Designing a minibinder for a YCII-related protein

The surface our binder covers has a helix on one side, rich in methionine and charged residues, and beta strands and loops on the other. It belongs to a YCII-related domain-containing protein from Bacillota, and the binder is a mostly helical chain of 88 residues. Every structure and binding effect here is predicted by computation, and none is measured in a laboratory.

The target sequence: MRFMMIVKASTHSEAGTMPREQFEQMMAAMKKYNDELRKAGVLVAVGGLHPSSNGIRISYPVPGGPPVVTDGPFTEVKELIGGYWFIDVKSREEAIEWAMRAPDPHGLGEGQIELRQVAE

The starting binder: SDFEELDDLVDQLIQALKDGDNDAFEDLVGEIGDLVENYSPDVAERFVELGERVFKELVERDAVPFPLALRFMMARAVALHVVDKALS

Backbone model:
Amino acid sequence: MRFMMIVKASTHSEAGTMPREQFEQMMAAMKKYNDELRKAGVLVAVGGLHPSSNGIRISYPVPGGPPVVTDGPFTEVKELIGGYWFIDVKSREEAIEWAMRAPDPHGLGEGQIELRQVAE
Amino acid sequence: SDFEELDDLVDQLIQALKDGDNDAFEDLVGEIGDLVENYSPDVAERFVELGERVFKELVERDAVPFPLALRFMMARAVALHVVDKALS
Repeated sequence: MRFMMIVKASTHSEAGTMPREQFEQMMAAMKKYNDELRKAGVLVAVGGLHPSSNGIRISYPVPGGPPVVTDGPFTEVKELIGGYWFIDVKSREEAIEWAMRAPDPHGLGEGQIELRQVAE
Repeated sequence: SDFEELDDLVDQLIQALKDGDNDAFEDLVGEIGDLVENYSPDVAERFVELGERVFKELVERDAVPFPLALRFMMARAVALHVVDKALS
């Protein structure tokens, strides 16, 4: 079963700073976590994304009409993607366990990991 | 060579940190990511090594801009994954 673990970026995250000690701790925890995923044979892919300031939104406000292109940043959206893991596991319960072991991607109470099953 | 290109990008990345040029840093990390994903695993392994210089430069600060911290962290994770797939 394949799942995406999606790191949600917030508007605060894109403008904020991380204290040095927190950054050092997150780097160490992230390395350990990725090593655990890899050694378990469940890590398919991992990636980061640019902030929404580099983002583009295509919307379709008029049925049958032309699309509308909007440049970021998207300050109203807390659901912007900051990064992801793509995992292959035996069950939904295993996916949840892996997601719960992930380090806090934000460290300041604004982080989320959304777990989504990939259609086969 | 791809190694020379990576070395030059890392030097520019460190200079961008010293200059406080966050936009240049983010662009350069993107270019390194492209090299790491599209070139030989040896390039990814070299970035794992050279990335320690970037990490040391980042941690000399009292606070790291979150976009820079996240981008570097994810680029390093990608490089480690590329190396691991090549060894398995």

At the outset, the binder's fourth helix supplies most of the interface, running from target Glu14 and Met18, past Phe23 and Met27, to Arg38 and the strand around Val46. The third helix leans on target Phe23, and the second reaches target Pro51. We compare each mutant with the baseline, meaning the best design so far.

Say we engineer F66I into the binder. Gain, loss, or no real change in binding? A predicted gain. At the start of the fourth helix, Phe66 lies against target Ser13, Met18 and His106. Isoleucine keeps the backbone hydrogen bond to target Gly16 and trades Ser13 for packing against Gly16, Thr17 and Leu108. A compact, branched side chain probably fits between these segments better than a flat ring. We keep F66I.

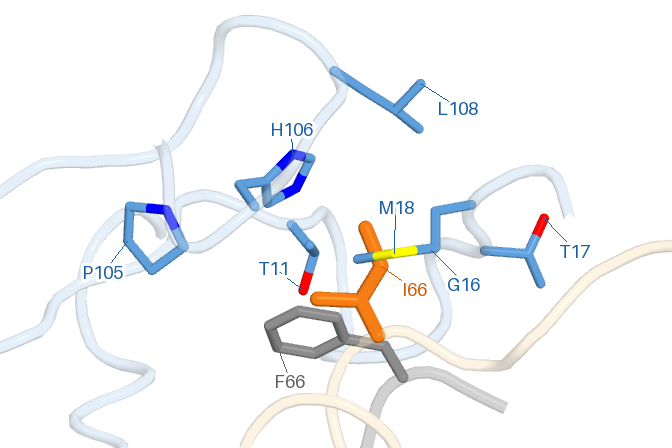
F66I, with the old side chain in gray, the new one in orange, and target residues including Gly16, Thr17, Met18, His106 and Leu108 in blue. Each close-up shows one of several predicted models, with close polar atoms joined by dashes; the text goes by what most predictions agree on, which may be fewer bonds.

Is A77L likely to be harmful to binding? No, it is predicted to be highly beneficial. Ala77, in the fourth helix, only grazes target Asn34 and Val46. Leucine reaches Met30, Asn34 and Trp85, apparently filling a largely hydrophobic space between the target's helix and sheet. Nearby, binder Leu80 picks up target Lys31, and binder Leu70 exchanges target Gly82 for Pro105. A77L joins the baseline.

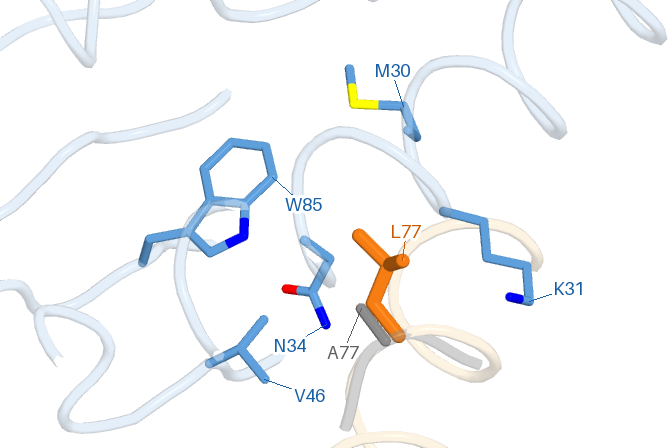
A77L with target Met30, Lys31, Asn34, Val46 and Trp85.

Is the A69V+M73F mutant worse at binding the target than the baseline? Yes, it is predicted to be far worse. In the fourth helix, Ala69 rests on target Phe23, and Met73 on Met26, Met27 and Met30. The mutant cannot be placed reliably, so we have no new contacts to read. Extra bulk may crowd a close fit, though we cannot blame either substitution alone. We keep neither.

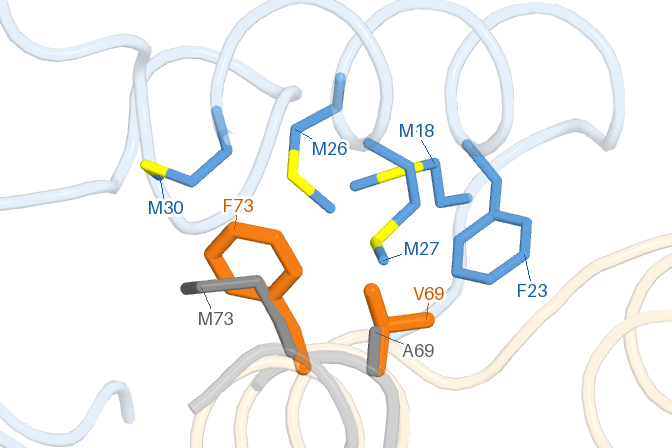
A69V+M73F with target Met18, Phe23, Met26, Met27 and Met30.

Suppose we introduce V59D+R76M. Does binding gain, lose, or stay put? It gains in the prediction. Val59, in the third helix, contacts target Arg20, Phe23 and Glu24, whereas aspartate finds no lasting partner. In the fourth helix, Met76 retains arginine's contact with target Met27 and adds Lys31, perhaps an easier neighbor once the arginine's positive charge is gone.

The binder also shifts. Its second helix leaves target His50 and Pro51, while in its first helix Phe3 meets target Arg38 and Asp7 forms a salt bridge with target Lys31, close to the like-charged Asp35. The credit belongs to the pair, and both substitutions carry forward.

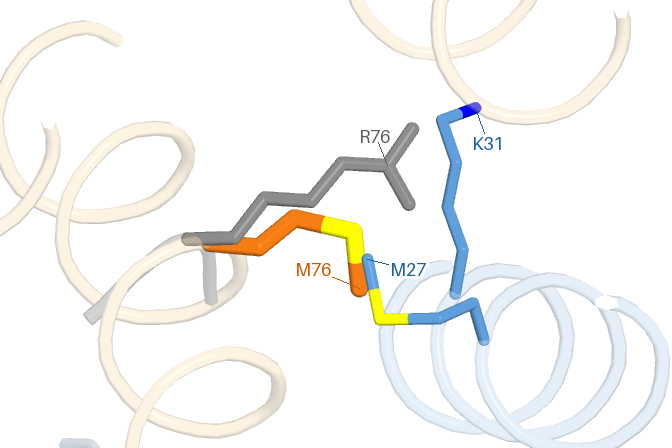
R76M with target Met27 and Lys31.

Is F3G+K85Q likely to harm binding? Yes, the predicted harm is large. Glycine removes the ring that rests on target Arg38, and may also loosen the first helix. At the end of the fourth helix, glutamine loses Lys85's faint contact with target Leu43 and Val44. Binder Asp7 and Val10 release target Lys31 as the second helix returns to His50 and Pro51. This suggests a weakened first-helix grip, although the substitutions are not tested separately. The baseline stands.

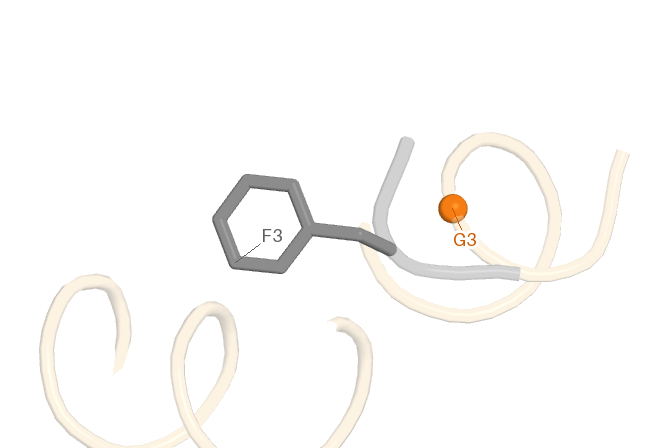
F3G, with the baseline binder overlaid on the mutant's pose and no target residue near enough to draw.

Does V10T+D62E bind the target less well than the baseline? Yes, far less well by prediction. Val10, in the first helix, lies against target Lys31, and the more polar threonine does not hold that contact. Asp62, in a binder loop, secures target Arg20 through a backbone hydrogen bond, packing and a salt bridge. The longer glutamate only brushes Pro19 and Arg20 despite having the same charge. Either loss could matter, and both substitutions are dropped.

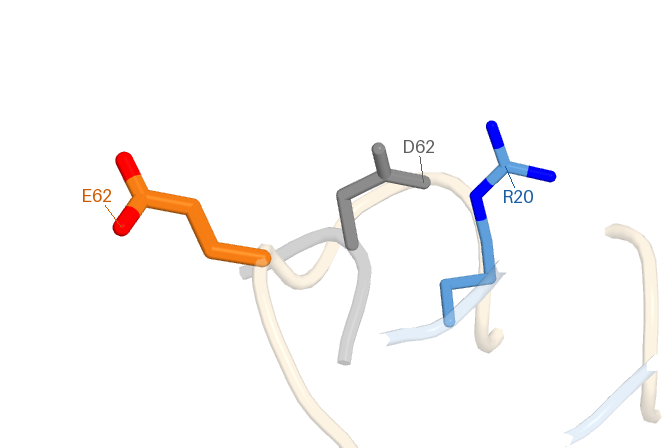
D62E with target Arg20.

Say we put I66S into the binder. Gain, loss, or no real change? A large predicted loss. Ile66 nestles among target Gly16, Thr17, Met18, His106 and Leu108, but with serine no dependable binding arrangement emerges. Since phenylalanine also packs here and isoleucine improves on it, the site seems to need hydrophobic bulk of a suitable shape. Isoleucine stays.

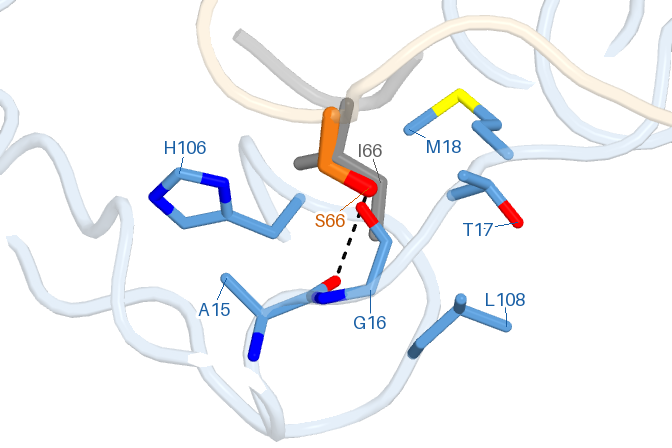
I66S with target Gly16, Thr17, Met18, His106 and Leu108.

Should we expect D7N+K18Y to hurt binding? No, this first-helix pair is predicted to be neutral. Asn7 replaces the salt bridge to target Lys31 with a hydrogen bond and removes a negative charge beside target Asp35, effects that may cancel. Tyr18 rests on target Glu24 as lysine does, but lacks the backbone hydrogen bond to Arg20. Neither is adopted.

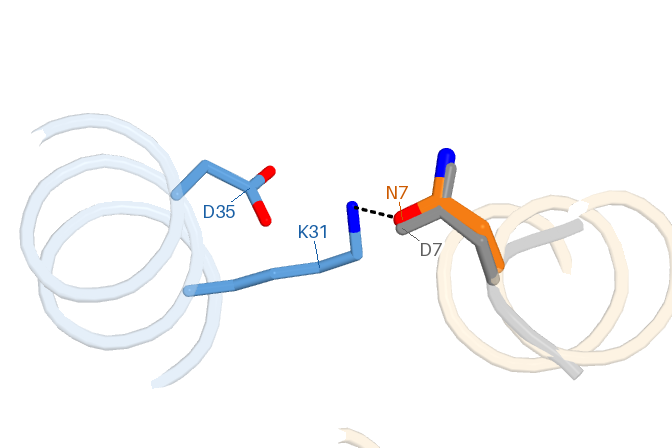
D7N with target Lys31 and Asp35.

Is the D11E mutant a worse binder than the baseline? No, it is computed to be about equivalent. Asp11, in the first helix, forms a salt bridge with target Lys31. Glutamate preserves the bridge and adds packing against that lysine, but also brings its charge near target Asp35, plausibly offsetting any benefit. We retain aspartate.

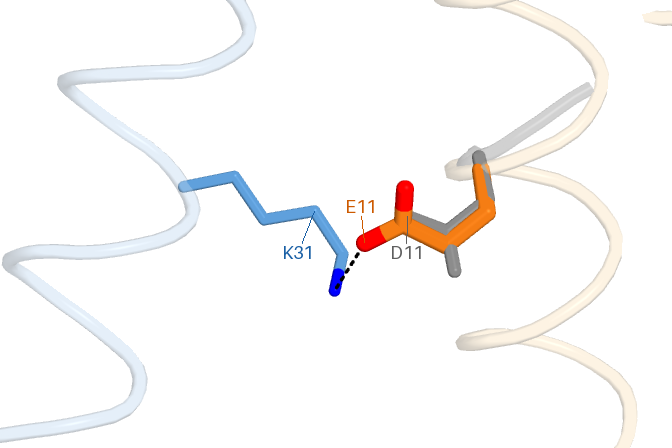
D11E with target Lys31.

Now we engineer in H81F. Will binding rise, fall, or hold steady? It is predicted to fall sharply. His81, late in the fourth helix, sits against target Leu43, Ala45 and Val46 and hydrogen-bonds to the backbone of Val44. Phenylalanine covers the same stretch but cannot make that bond, which probably helps position the binder. Consistent with this, binder Phe3 and Asp7 lose their target partners. Histidine remains.

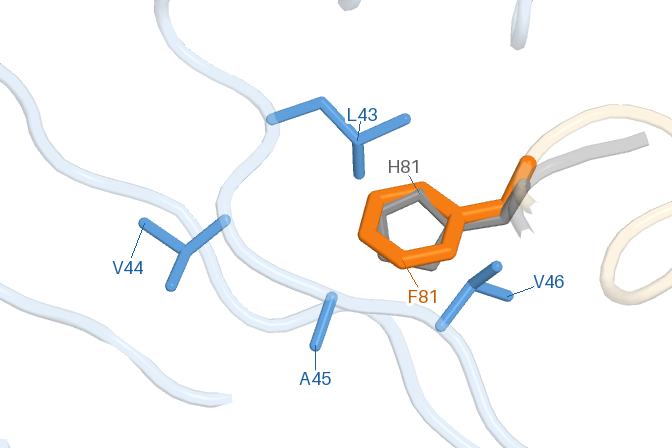
H81F with target Leu43, Val44, Ala45 and Val46.

Is D7S+L70F likely to be harmful? No, the predicted effect on binding is neutral. Ser7, like asparagine, exchanges the salt bridge with target Lys31 for a hydrogen bond and removes the like charge near Asp35. In the fourth helix, Phe70 keeps leucine's contact with target Val7 and adds Gly82 and Pro105. The wider contact brings the pair no clear advantage, so the baseline is unchanged.

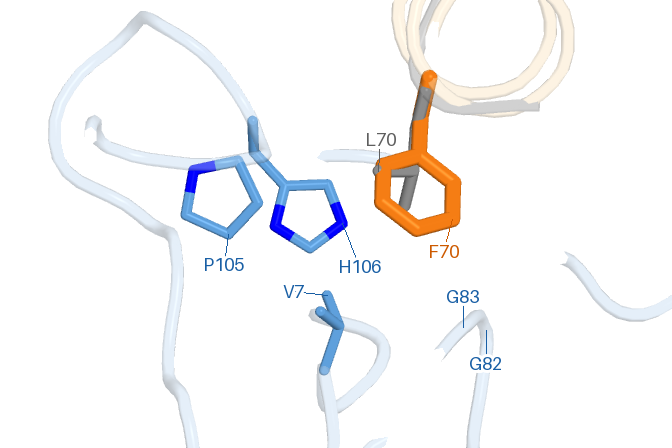
L70F with target Val7, Gly82, Gly83, Pro105 and His106.

Is P67L worse at binding than the baseline? Yes, much worse in the prediction. Pro67 touches target Glu14 near the start of the fourth helix, and the leucine mutant has no trustworthy placement on the target. Proline often suits a helix's first turn, and its rigidity may orient neighboring Ile66, but the contacts cannot confirm this. We keep proline.

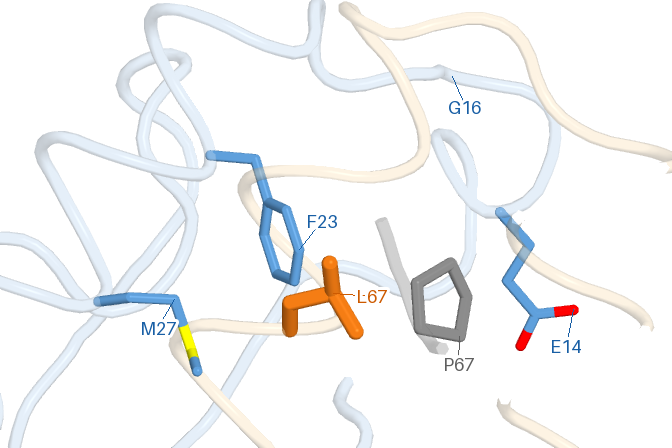
P67L overlaid on the baseline's pose, with target Glu14, Gly16, Phe23 and Met27.

Suppose we make I14R. Gain, loss, or little difference? A large loss in computed binding. From the first helix, Ile14 fits against target Glu24, Met27, Ala28 and Lys31. Arginine holds none of these, and the binder shifts, losing the contacts of Phe3 and Asp7 while its Glu52 pairs with target Lys31. A long, charged side chain seems ill suited to this snug meeting of helices. I14R is set aside.

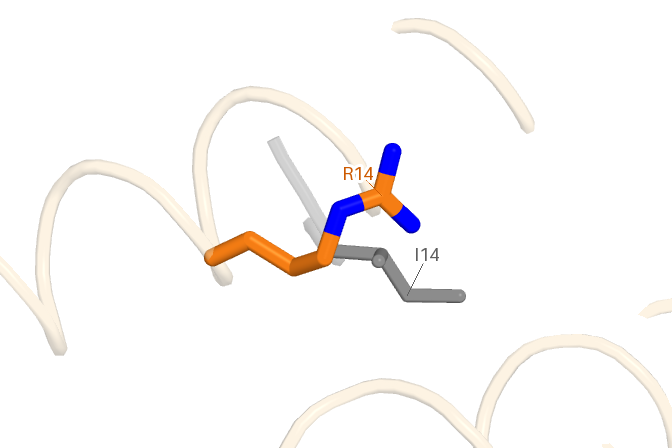
I14R, with the baseline binder overlaid on the mutant's pose and no target residue within drawing range.

Would F3Y+D7R be likely to damage binding? No, it is modelled as roughly neutral. Tyr3 preserves the ring contact with target Arg38 and adds a hydrogen bond. Arg7 reverses the charge, now pairing with target Asp35 but lying near the positive Lys31 and Lys39, and binder Leu80 loses touch with Lys31. This mixed patch seems to offer either charge both attraction and repulsion. Neither substitution carries forward.

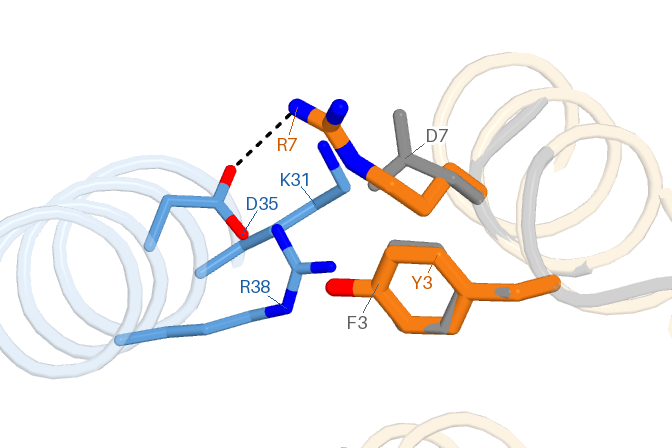
F3Y+D7R with target Lys31, Asp35 and Arg38.

Does the R71N mutant bind less well than the baseline? No, the two are predicted to be about equal. Arg71, in the fourth helix, leans on target Pro51, while the shorter asparagine only skims Leu49 and Gly82. Binder Val78 also picks up target Val46. The arginine's contact appears dispensable, but with no gain we leave it in place.

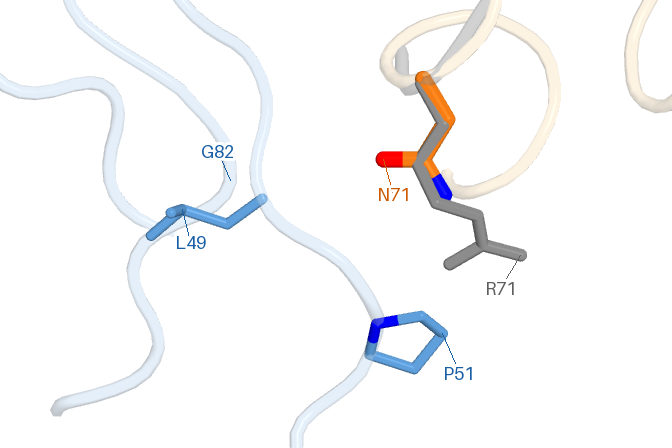
R71N with target Leu49, Pro51 and Gly82.

Say we build in P65T+F72M. Gain, loss, or no real change in binding? No real change is predicted. Position 65, in the binder's short strand, makes only glancing contact with target Gly16 and Thr17 as either residue. In the fourth helix, Met72 covers target Phe23 and Met27 just as phenylalanine does, suggesting that either hydrophobic side chain serves. The baseline holds.

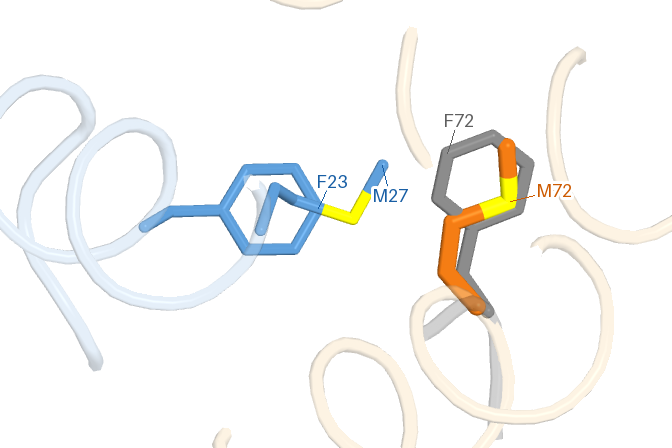
F72M with target Phe23 and Met27.

The best design overall therefore carries V59D+F66I+R76M+A77L. It is predicted to bind far better than the starting binder, and its interface is modelled with confidence.

Its sequence: SDFEELDDLVDQLIQALKDGDNDAFEDLVGEIGDLVENYSPDVAERFVELGERVFKELDERDAVPIPLALRFMMAMLVALHVVDKALS

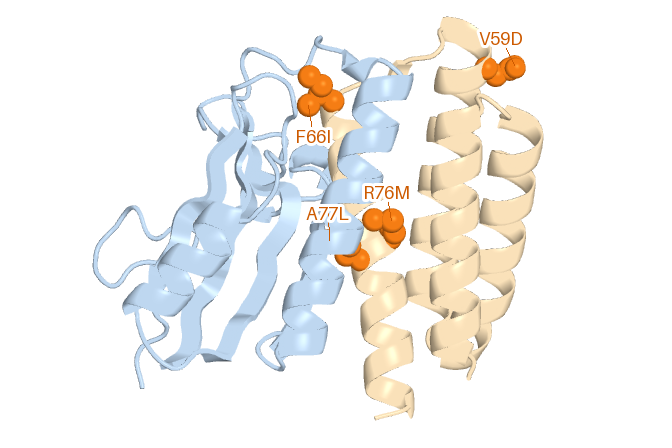
The whole final complex, with the target in pale blue, the binder in pale orange and the side chains that differ from the start as orange spheres.

So what does this target want from a binder? The predictions favor a fourth helix with well-fitted hydrophobic side chains: isoleucine at 66 against target Met18, His106 and Leu108, and leucine at 77 reaching target Trp85. They favor Met76 together with Asp59, a pair that comes with the first helix engaged and binder Ile14 seated against the target's helix. They also favor keeping precise polar contacts, with binder His81 bonded to the backbone of target Val44 and, on evidence from a paired substitution, binder Asp62 holding target Arg20.

There is latitude at binder positions 7 and 11, which face mixed charges, and in the substitutions tried at 18, 65, 70, 71 and 72, while either ring tested serves at 3. The predictions argue against serine at 66, leucine in place of Pro67, arginine at 14 and phenylalanine at 81. With less certainty about the individual cause, they also discourage extra bulk at 69 and 73, a more polar residue at 10, a longer acid at 62 and removal of the ring at 3.